The target is ribosomal RNA large subunit methyltransferase H from Helicobacter sp. 15-1451.

Target sequence: MIKIRLYCICKPEKDHFFMIAEHYQKLCRGIGVVLELHSLFSKKLHSVHKQREAKKFYDELFMPYLHDAFCVALSPNGKVVDTEQFAQFMANKSLIHCFVGGAYGLSHEFQAACHQNFSLSPLTFSHKIAHIVLCEQIYRAMSILCHHPYHK

Starting minibinder sequence: MTPDELVERFAALAARYDESEAAREELRRFIEENADALLEAIFRHPDPGVRRVLLLVFHLFKEGLPGAERAFRESLRRQGLDPDRDFAPPEQ

In silico complex, binder last:
Amino acid sequence: MIKIRLYCICKPEKDHFFMIAEHYQKLCRGIGVVLELHSLFSKKLHSVHKQREAKKFYDELFMPYLHDAFCVALSPNGKVVDTEQFAQFMANKSLIHCFVGGAYGLSHEFQAACHQNFSLSPLTFSHKIAHIVLCEQIYRAMSILCHHPYHK
Amino acid sequence: MTPDELVERFAALAARYDESEAAREELRRFIEENADALLEAIFRHPDPGVRRVLLLVFHLFKEGLPGAERAFRESLRRQGLDPDRDFAPPEQ
């Protein structure tokens, strides 16, 4: 059994994005994968006008979760991997924490503190869309590991 | 607009979604105006990973656009996909 905790910078709202993320959470549960969705937010982000300042607040929100797990930063600057490569990377892990920054992305310092820094698509998306893409890619990767261990 | 241009424009608009309300409205208008041709172009894209991601993005933004919703469902059915199972949010 593998547990994956996905951390994003967003208000916890029951909007369309939330419902789609929960759909993938249910799909993961059906293949024996526990996907936890964690929405982190700070009111300080409303007054931030500079990229560097926003990233510092993201770091503050994420830092408590940087321990006791295999930590992955997900950013456009990360190594581009396909679904099979991502699945292979995750095969020997029991607890993974994935971090998706807010609108300004993750700081260089935070990315350097993670064990890995990946990009799951050659396409660039806004952070809310990237979050849903990540949920879908996690489900696809885990399906390869759980349902087709000998499939090429 | 060619199929390649439709896909490129859609991806570019999706990348800017969070920049402003105008960017969000531009994306929705593009989907509304180009639904059938865009979906056809997406399904013809040679990279299956890109096809999945672009369909997911279309699914996210078709809400409230009845023509786009119909086009989406019809396109998935033509491909042998079940629009209620593959892209529907959980229902209870």
């Amino acid at each position: 059994m593998i547990k994956i905790r996905l951390y994003c910078i967003c208000k916890p709202e029951k909007d369309h994005f939330f419902m789609i993320a929960e759909h993938y959470q249910k799909l993961c549960r059906g293949i024996g994968v526990v996907l936890e969705l964690h929405s982190l937010f700070s009111k300080k982000l409303h007054s931030v006008h500079k990229q560097r300042e926003a990233k510092k607040f993201y770091d503050e929100l994420f830092m408590p979760y940087l321990h006791d797990a295999f930590c992955v930063a997900l950013s456009p600057n990360g190594k581009v991997v396909d679904t099979e490569q991502f699945a292979q990377f995750m095969a020997n892990k029991s607890l993974i924490h994935c971090f998706v920054g807010g609108a300004y992305g993750l700081s260089h310092e935070f990315q350097a503190a993670c064990h890995q820094n990946f990009s799951l698509s050659p396409l660039t998306f806004s952070h809310k869309i990237a979050h849903i893409v990540l949920c879908e890619q996690i489900y696809r990767a885990m399906s390869i590991l759980c349902h087709h261990p000998y499939h090429k | 607009m060619t199929p390649d241009e439709l896909v490129e424009r859609f991806a570019a608009l999706a990348a800017r979604y969070d920049e402003s309300e105008a960017a969000r409205e531009e994306l929705r208008r593009f989907i509304e105006e180009n639904a059938d041709a865009l979906l056809e172009a997406i399904f013809r894209h040679p990279d299956p990973g890109v096809r999945r991601v672009l369909l997911l993005v279309f699914h996210l933004f078709k809400e409230g656009l009845p023509g786009a919703e119909r086009a989406f469902r019809e396109s998935l059915r033509r491909q042998g996909l079940d629009p209620d199972r593959d892209f529907a949010p959980p229902e209870q």

Every structure and binding outcome here comes from prediction, and none has been measured.

## Design 1

What does D18T, in the binder's first helix, do?

Result: Predicted affinity decreases. Binder Asp18 lies against target Ser126 and His127 and hydrogen-bonds to the histidine, while the threonine version has no reliable placement on the target. A branched, uncharged side chain may be a poor substitute for the carboxylate. The starting sequence remains the working design.

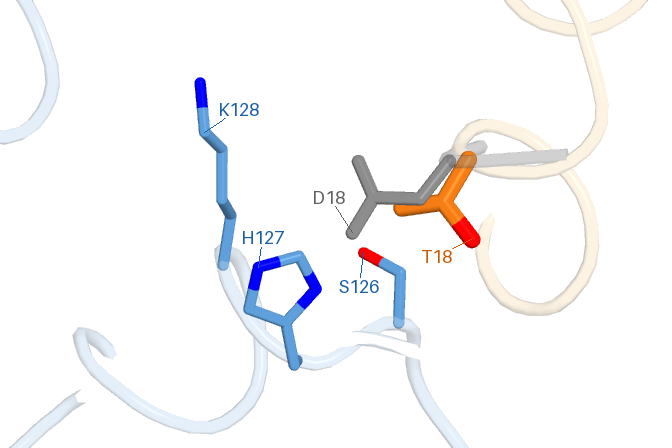
D18T, laid onto the earlier pose beside target Ser126, His127 and Lys128, with the old side chain gray, the new one orange and target residues blue. The close-ups each come from a single predicted structure, whose polar contacts are dashed; the text follows the consensus of the predictions, so the two can differ.

## Design 2

How does L60A, in the third helix, affect binding?

Result: It is predicted to strengthen binding. Leu60 rests against target Phe17, Ile20 and Ile132. Alanine gives up that packing, but its backbone hydrogen-bonds to target His16, which binder Pro90 now also touches. The smaller side chain may let the helix settle more comfortably. L60A joins the working design.

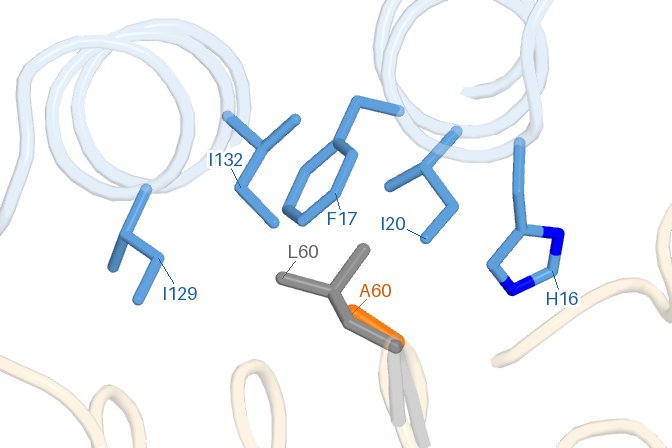
L60A near target His16, Phe17, Ile20 and Ile132.

## Design 3

What happens when D18Q, L56I and E63Y are combined?

Result: Predicted affinity decreases sharply. In the working design, Asp18 only grazes target Ser126 and His127, Leu56 nestles among target Tyr24, Ile132, Val133 and Glu136, and the loop residue Glu63 hydrogen-bonds to target His16. The new complex is too uncertain to show which replacement is responsible. None is kept.

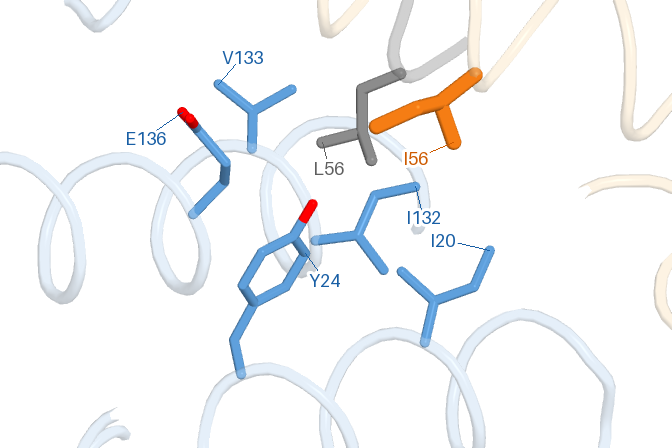
L56I, laid onto the earlier pose near target Tyr24, Ile132, Val133 and Glu136.

## Design 4

How does the third helix respond to R52Q and V57W?

Result: The pair is predicted to weaken binding greatly. Beforehand, Arg52 sits against the similarly charged target Arg140, and Val57 meets target Ile129. Afterwards, no dependable binding arrangement emerges. Tryptophan may be too bulky for the valine's place, though the loss of arginine could also matter. Both are dropped.

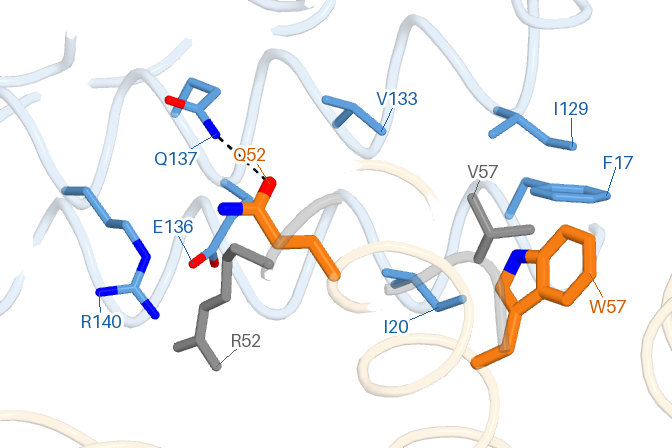
R52Q and V57W with target Ile129, Val133, Glu136 and Arg140.

## Design 5

What follows from A14K, V53A and D86M?

Result: There is a large decrease in predicted affinity. Ala14 and Val53, from the first and third helices, both touch target Phe125, and Val53 also reaches target Val133. Asp86, in a loop, is peripheral. The variant cannot be placed with confidence, so crowding by lysine and lost packing at 53 remain guesses. The working design stands.

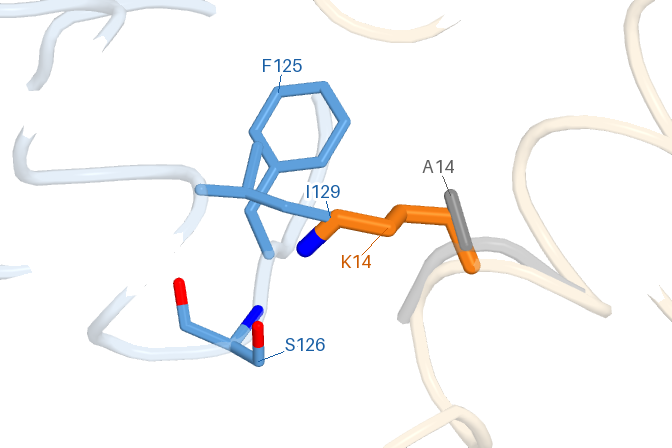
A14K, laid onto the earlier pose near target Phe125, Ser126 and Ile129.

## Design 6

What do the aromatic replacements Y17W and H59F bring?

Result: Predicted affinity is about the same. The binder adopts a different pose, with Trp17 against target His16, whereas Tyr17 meets target Phe17, Ser126 and Ile129. Phe59 does not keep the contact His59 makes with target Ile20. These changes give no evident advantage, and neither replacement is retained.

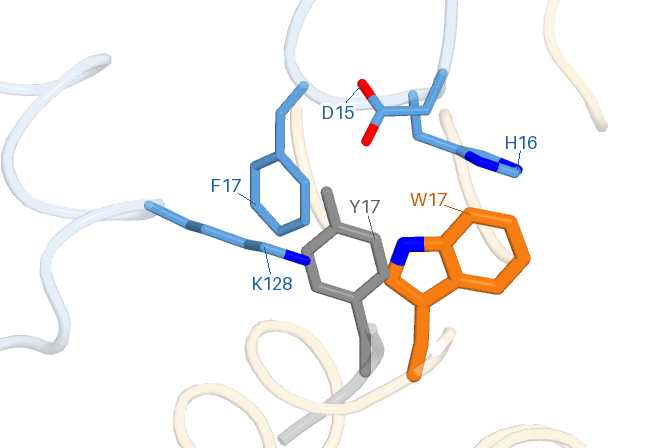
Y17W, with the old binder laid onto the new pose, near target His16, Phe17 and Lys128.

## Design 7

How does the binder fare with Y17F and V53Q?

Result: Predicted affinity increases. Binder Phe17 keeps the tyrosine's contacts and adds target Lys128. Gln53 still touches target Phe125 and Val133, as valine does, and its amide also hydrogen-bonds to target Ser121 and the backbone of Leu120. Elsewhere, binder Ala60 trades its bond to target His16 for contact with target Phe17, and binder Ala14 leaves Phe125.

The new polar bonds are a plausible source of the gain, but the replacements are not tested separately. Both enter the working design.

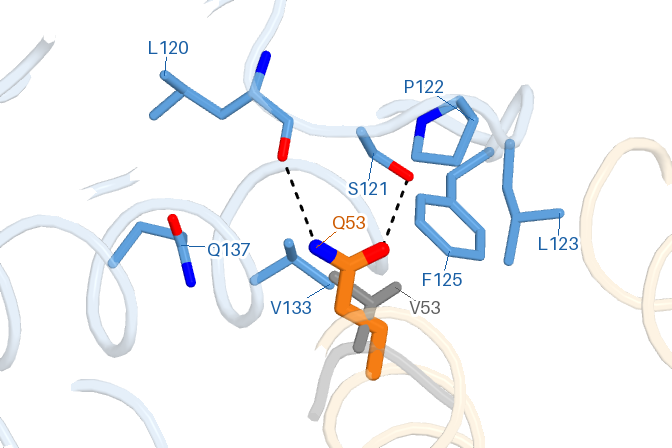
V53Q with target Leu120, Ser121, Phe125 and Val133.

## Design 8

What is the effect of A15S, V50A and A60G?

Result: Together they are predicted to weaken binding substantially. Position 15 stays at the fringe of the interface. Shortening Val50 loses its contact with target Pro122, and Gly60 only brushes target Phe17, which alanine rests against. Lost packing and glycine's tendency to loosen helices could both contribute. The set is discarded.

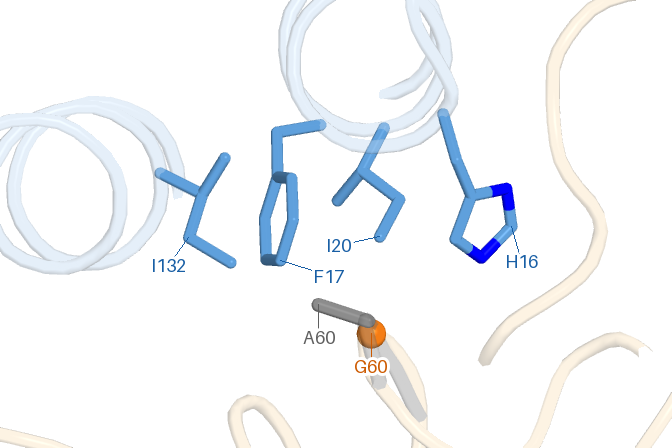
A60G near target His16, Phe17, Ile20 and Ile132.

## Design 9

What comes of F43W, F61L and E91P?

Result: The combination is predicted to strengthen binding. Position 43, in the second helix, has no consistent target contact in either form. Leu61 keeps the phenylalanine's contact with target Phe17 but loses Ile129. In the tail, Pro91 lies against target His151 and Lys152, replacing a hydrogen bond from Glu91 to His151.

Binder Ala14 also regains target Phe125 and forms backbone hydrogen bonds with Ser126, while binder Phe17 leaves Ser126 and Lys128. The first helix may be better seated, though no single replacement can be credited. All three are carried forward.

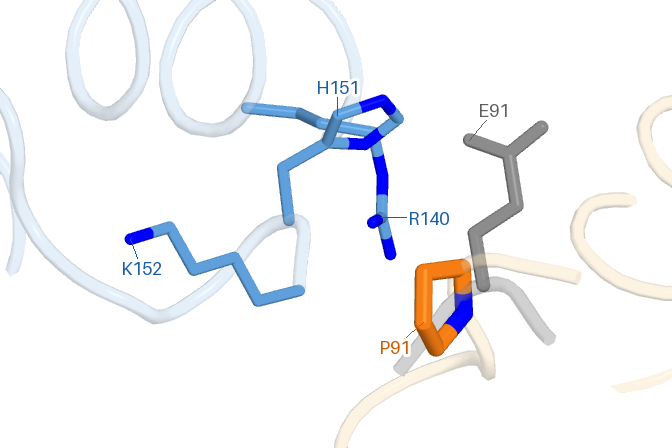
E91P beside target Arg140, His151 and Lys152.

## Design 10

What does R52M do on its own?

Result: Predicted affinity decreases, even though methionine removes a positive charge close to target Arg140. Met52 touches target Glu136 instead, and binder Pro89 loses its hold on both residues. Arg52 forms a salt bridge with Glu136 in the starting design, so its charge may be useful here. Arginine stays.

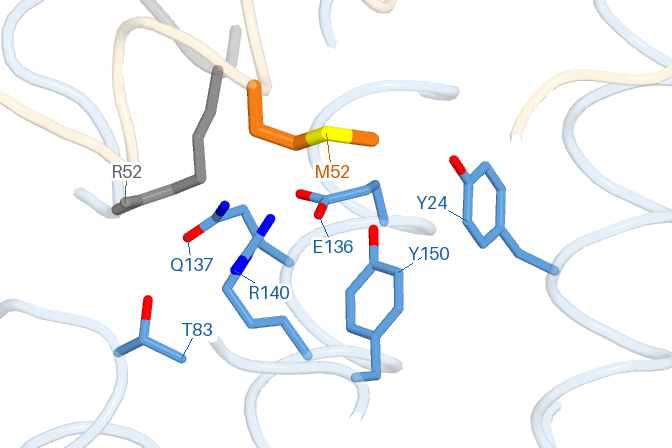
R52M with target Glu136, Gln137 and Arg140.

## Design 11

How do A15K, D18V and E63A change the picture?

Result: A steep decrease in predicted affinity follows. Asp18 in the working design hydrogen-bonds to target Ser126 and the backbone of His127 and Lys128. Valine still touches Ser126 and His127 but makes none of those bonds. Lys15 reaches target Thr124, while Ala63 loses the glutamate's contact with target His16. The missing bonds are a likely cause, though not an isolated one. Nothing is adopted.

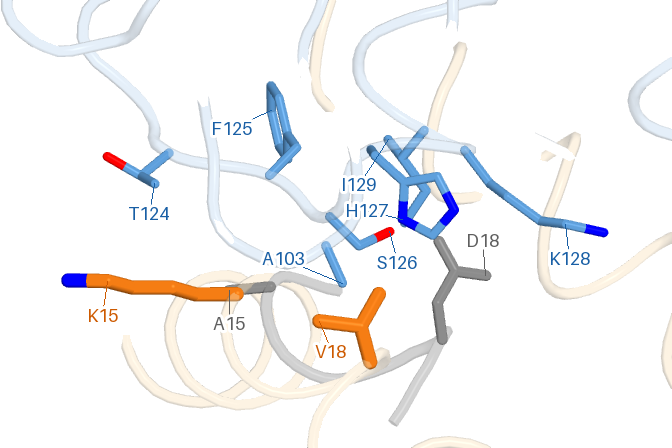
D18V and A15K along target Thr124, Ser126, His127 and Lys128.

## Design 12

What happens with Q53N and E63L?

Result: They are predicted to weaken binding markedly. The shorter Asn53 still hydrogen-bonds to target Ser121 and touches Phe125, but misses the Leu120 backbone and Val133. Leu63 meets target His16 much as glutamate does, and several tail contacts disappear. Glutamine's reach may matter, as may the polar side chain at 63. The working design is unchanged.

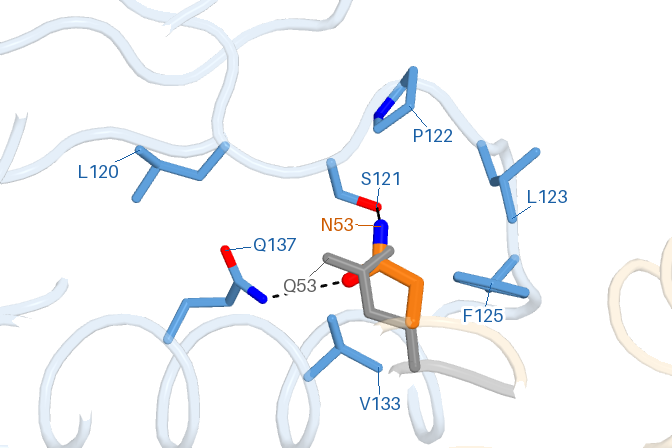
Q53N near target Leu120, Ser121, Phe125 and Val133.

## Design 13

Does P91Y, near the end of the tail, make a difference?

Result: Predicted affinity holds roughly steady. Tyr91 touches target Met19 in place of His151 and Lys152, and binder Pro89 lets go of target Glu136 and Arg140. These tail contacts therefore seem to contribute little, or to be easily replaced. Proline is retained.

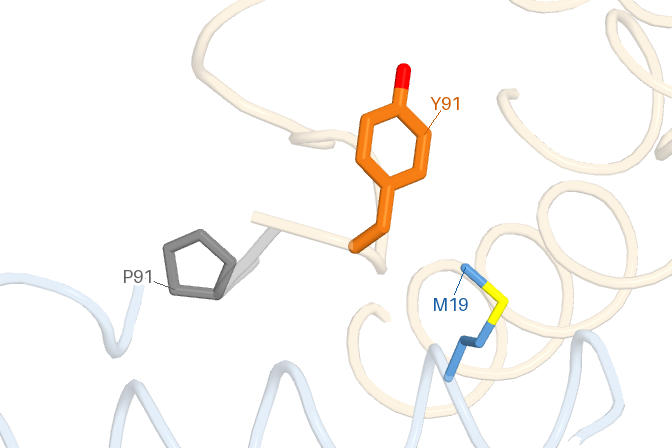
P91Y, with the old binder laid onto the new pose, beside target Met19.

## Design 14

What do V57A, E63L and P91A do together?

Result: Predicted affinity decreases greatly. Val57 sits against target Phe125 and Ile129, which alanine scarcely reaches. Leu63 still contacts target His16, and Ala91 leaves target His151 and Lys152. Binder Asp18 gains a salt bridge to target Lys128, but both it and Ala14 lose hydrogen bonding to Ser126. A gap in the hydrophobic packing at 57 is one possible explanation. The replacements are set aside.

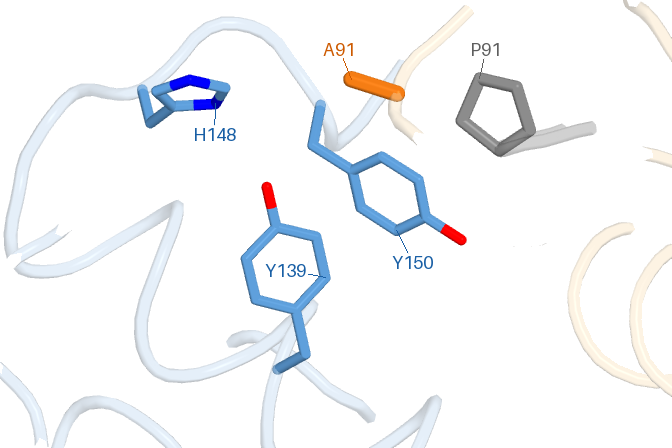
P91A, with the old binder laid onto the new pose, near target Tyr139, His148 and Tyr150.

## Design 15

What about P91A alone?

Result: Predicted binding is essentially unchanged. Ala91 has no lasting contact with the target, so the proline's contacts with target His151 and Lys152 appear dispensable. This points to V57A, E63L or both as the source of the decrease in design 14. The working design keeps Pro91.

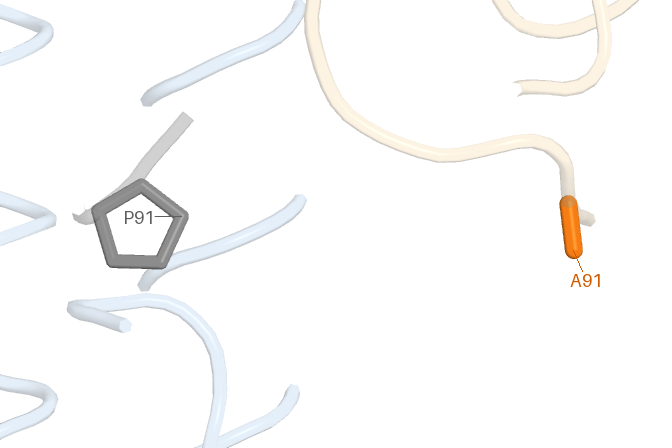
P91A, with the old binder laid onto the new pose and no target residue close enough to draw.

## Design 16

How does A60N affect the interface?

Result: This replacement is predicted to weaken binding severely. Asn60 exchanges alanine's contact with target Phe17 for Ile20 and Ile132, and its backbone hydrogen-bonds to target His16. That bond also appears in design 2, so it cannot by itself account for a gain. A larger, polar side chain probably suits this hydrophobic patch poorly. Alanine remains.

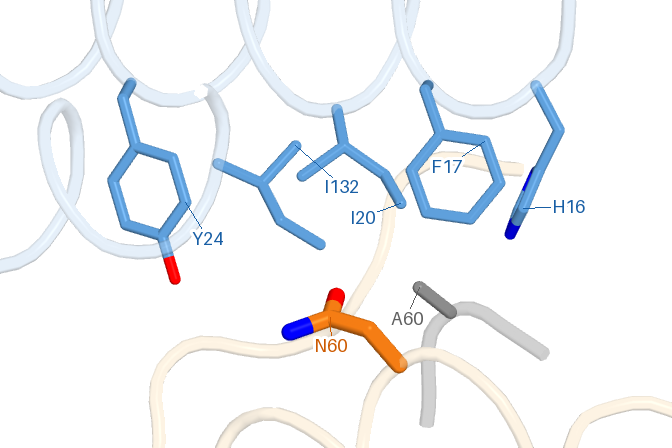
A60N among target His16, Phe17, Ile20 and Ile132.

## Design 17

What does D18I do?

Result: The predicted affinity decreases by a wide margin. Isoleucine touches target Ser126 and His127 but loses the aspartate's hydrogen bonds to Ser126, His127 and Lys128. The pose shifts, and binder Ala14 loses its backbone-to-backbone bond with Ser126. Binder Arg52 gains a salt bridge to target Glu136, evidently without compensating. The aspartate appears to anchor the first helix, and it stays.

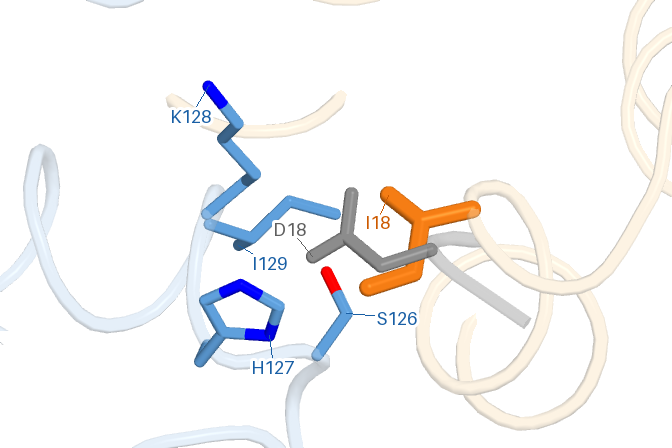
D18I beside target Ser126, His127, Lys128 and Ile129.

## What the predictions favor

The best overall is design 9, which carries Y17F, F43W, V53Q, L60A, F61L and E91P. Its modelled interface is confident, and its predicted affinity is far above that of the starting design.

Final sequence: MTPDELVERFAALAARFDESEAAREELRRFIEENADALLEAIWRHPDPGVRRQLLLVFHALKEGLPGAERAFRESLRRQGLDPDRDFAPPPQ

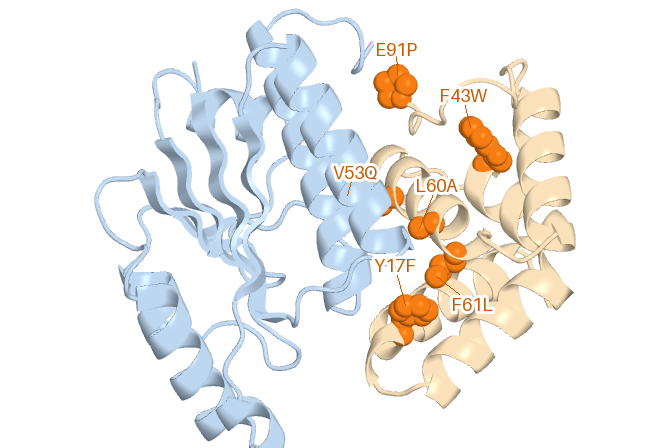
The final complex, with the target pale blue, the binder pale orange and side chains that differ from the start as orange spheres.

The predictions favor hydrophobic packing flanked by polar anchors. Binder Phe17, Leu54, Leu56, Val57 and Leu61 cover a target surface formed by Phe17, Leu123, Phe125, Ile129, Ile132 and Val133. Alanine is preferred at binder position 60, over leucine and asparagine. Enlarging Ala14 or resizing Val57 looks risky, although those replacements are tested only in combinations.

Binder position 18 favors aspartate, whose short carboxylate can accept hydrogen bonds from the target's Ser126 to Lys128 stretch. Every design that replaces it is predicted to bind more weakly. Glutamine at 53 appears well suited to reaching target Leu120 and Ser121. Arginine is preferred to methionine at 52, and Glu63 is worth keeping beside target His16, though it too is never changed alone.

Position 91 in the tail is tolerant, accepting proline, alanine or tyrosine. The clearest things to avoid are a branched, uncharged residue at 18 and a bulkier residue, especially a polar one, at 60.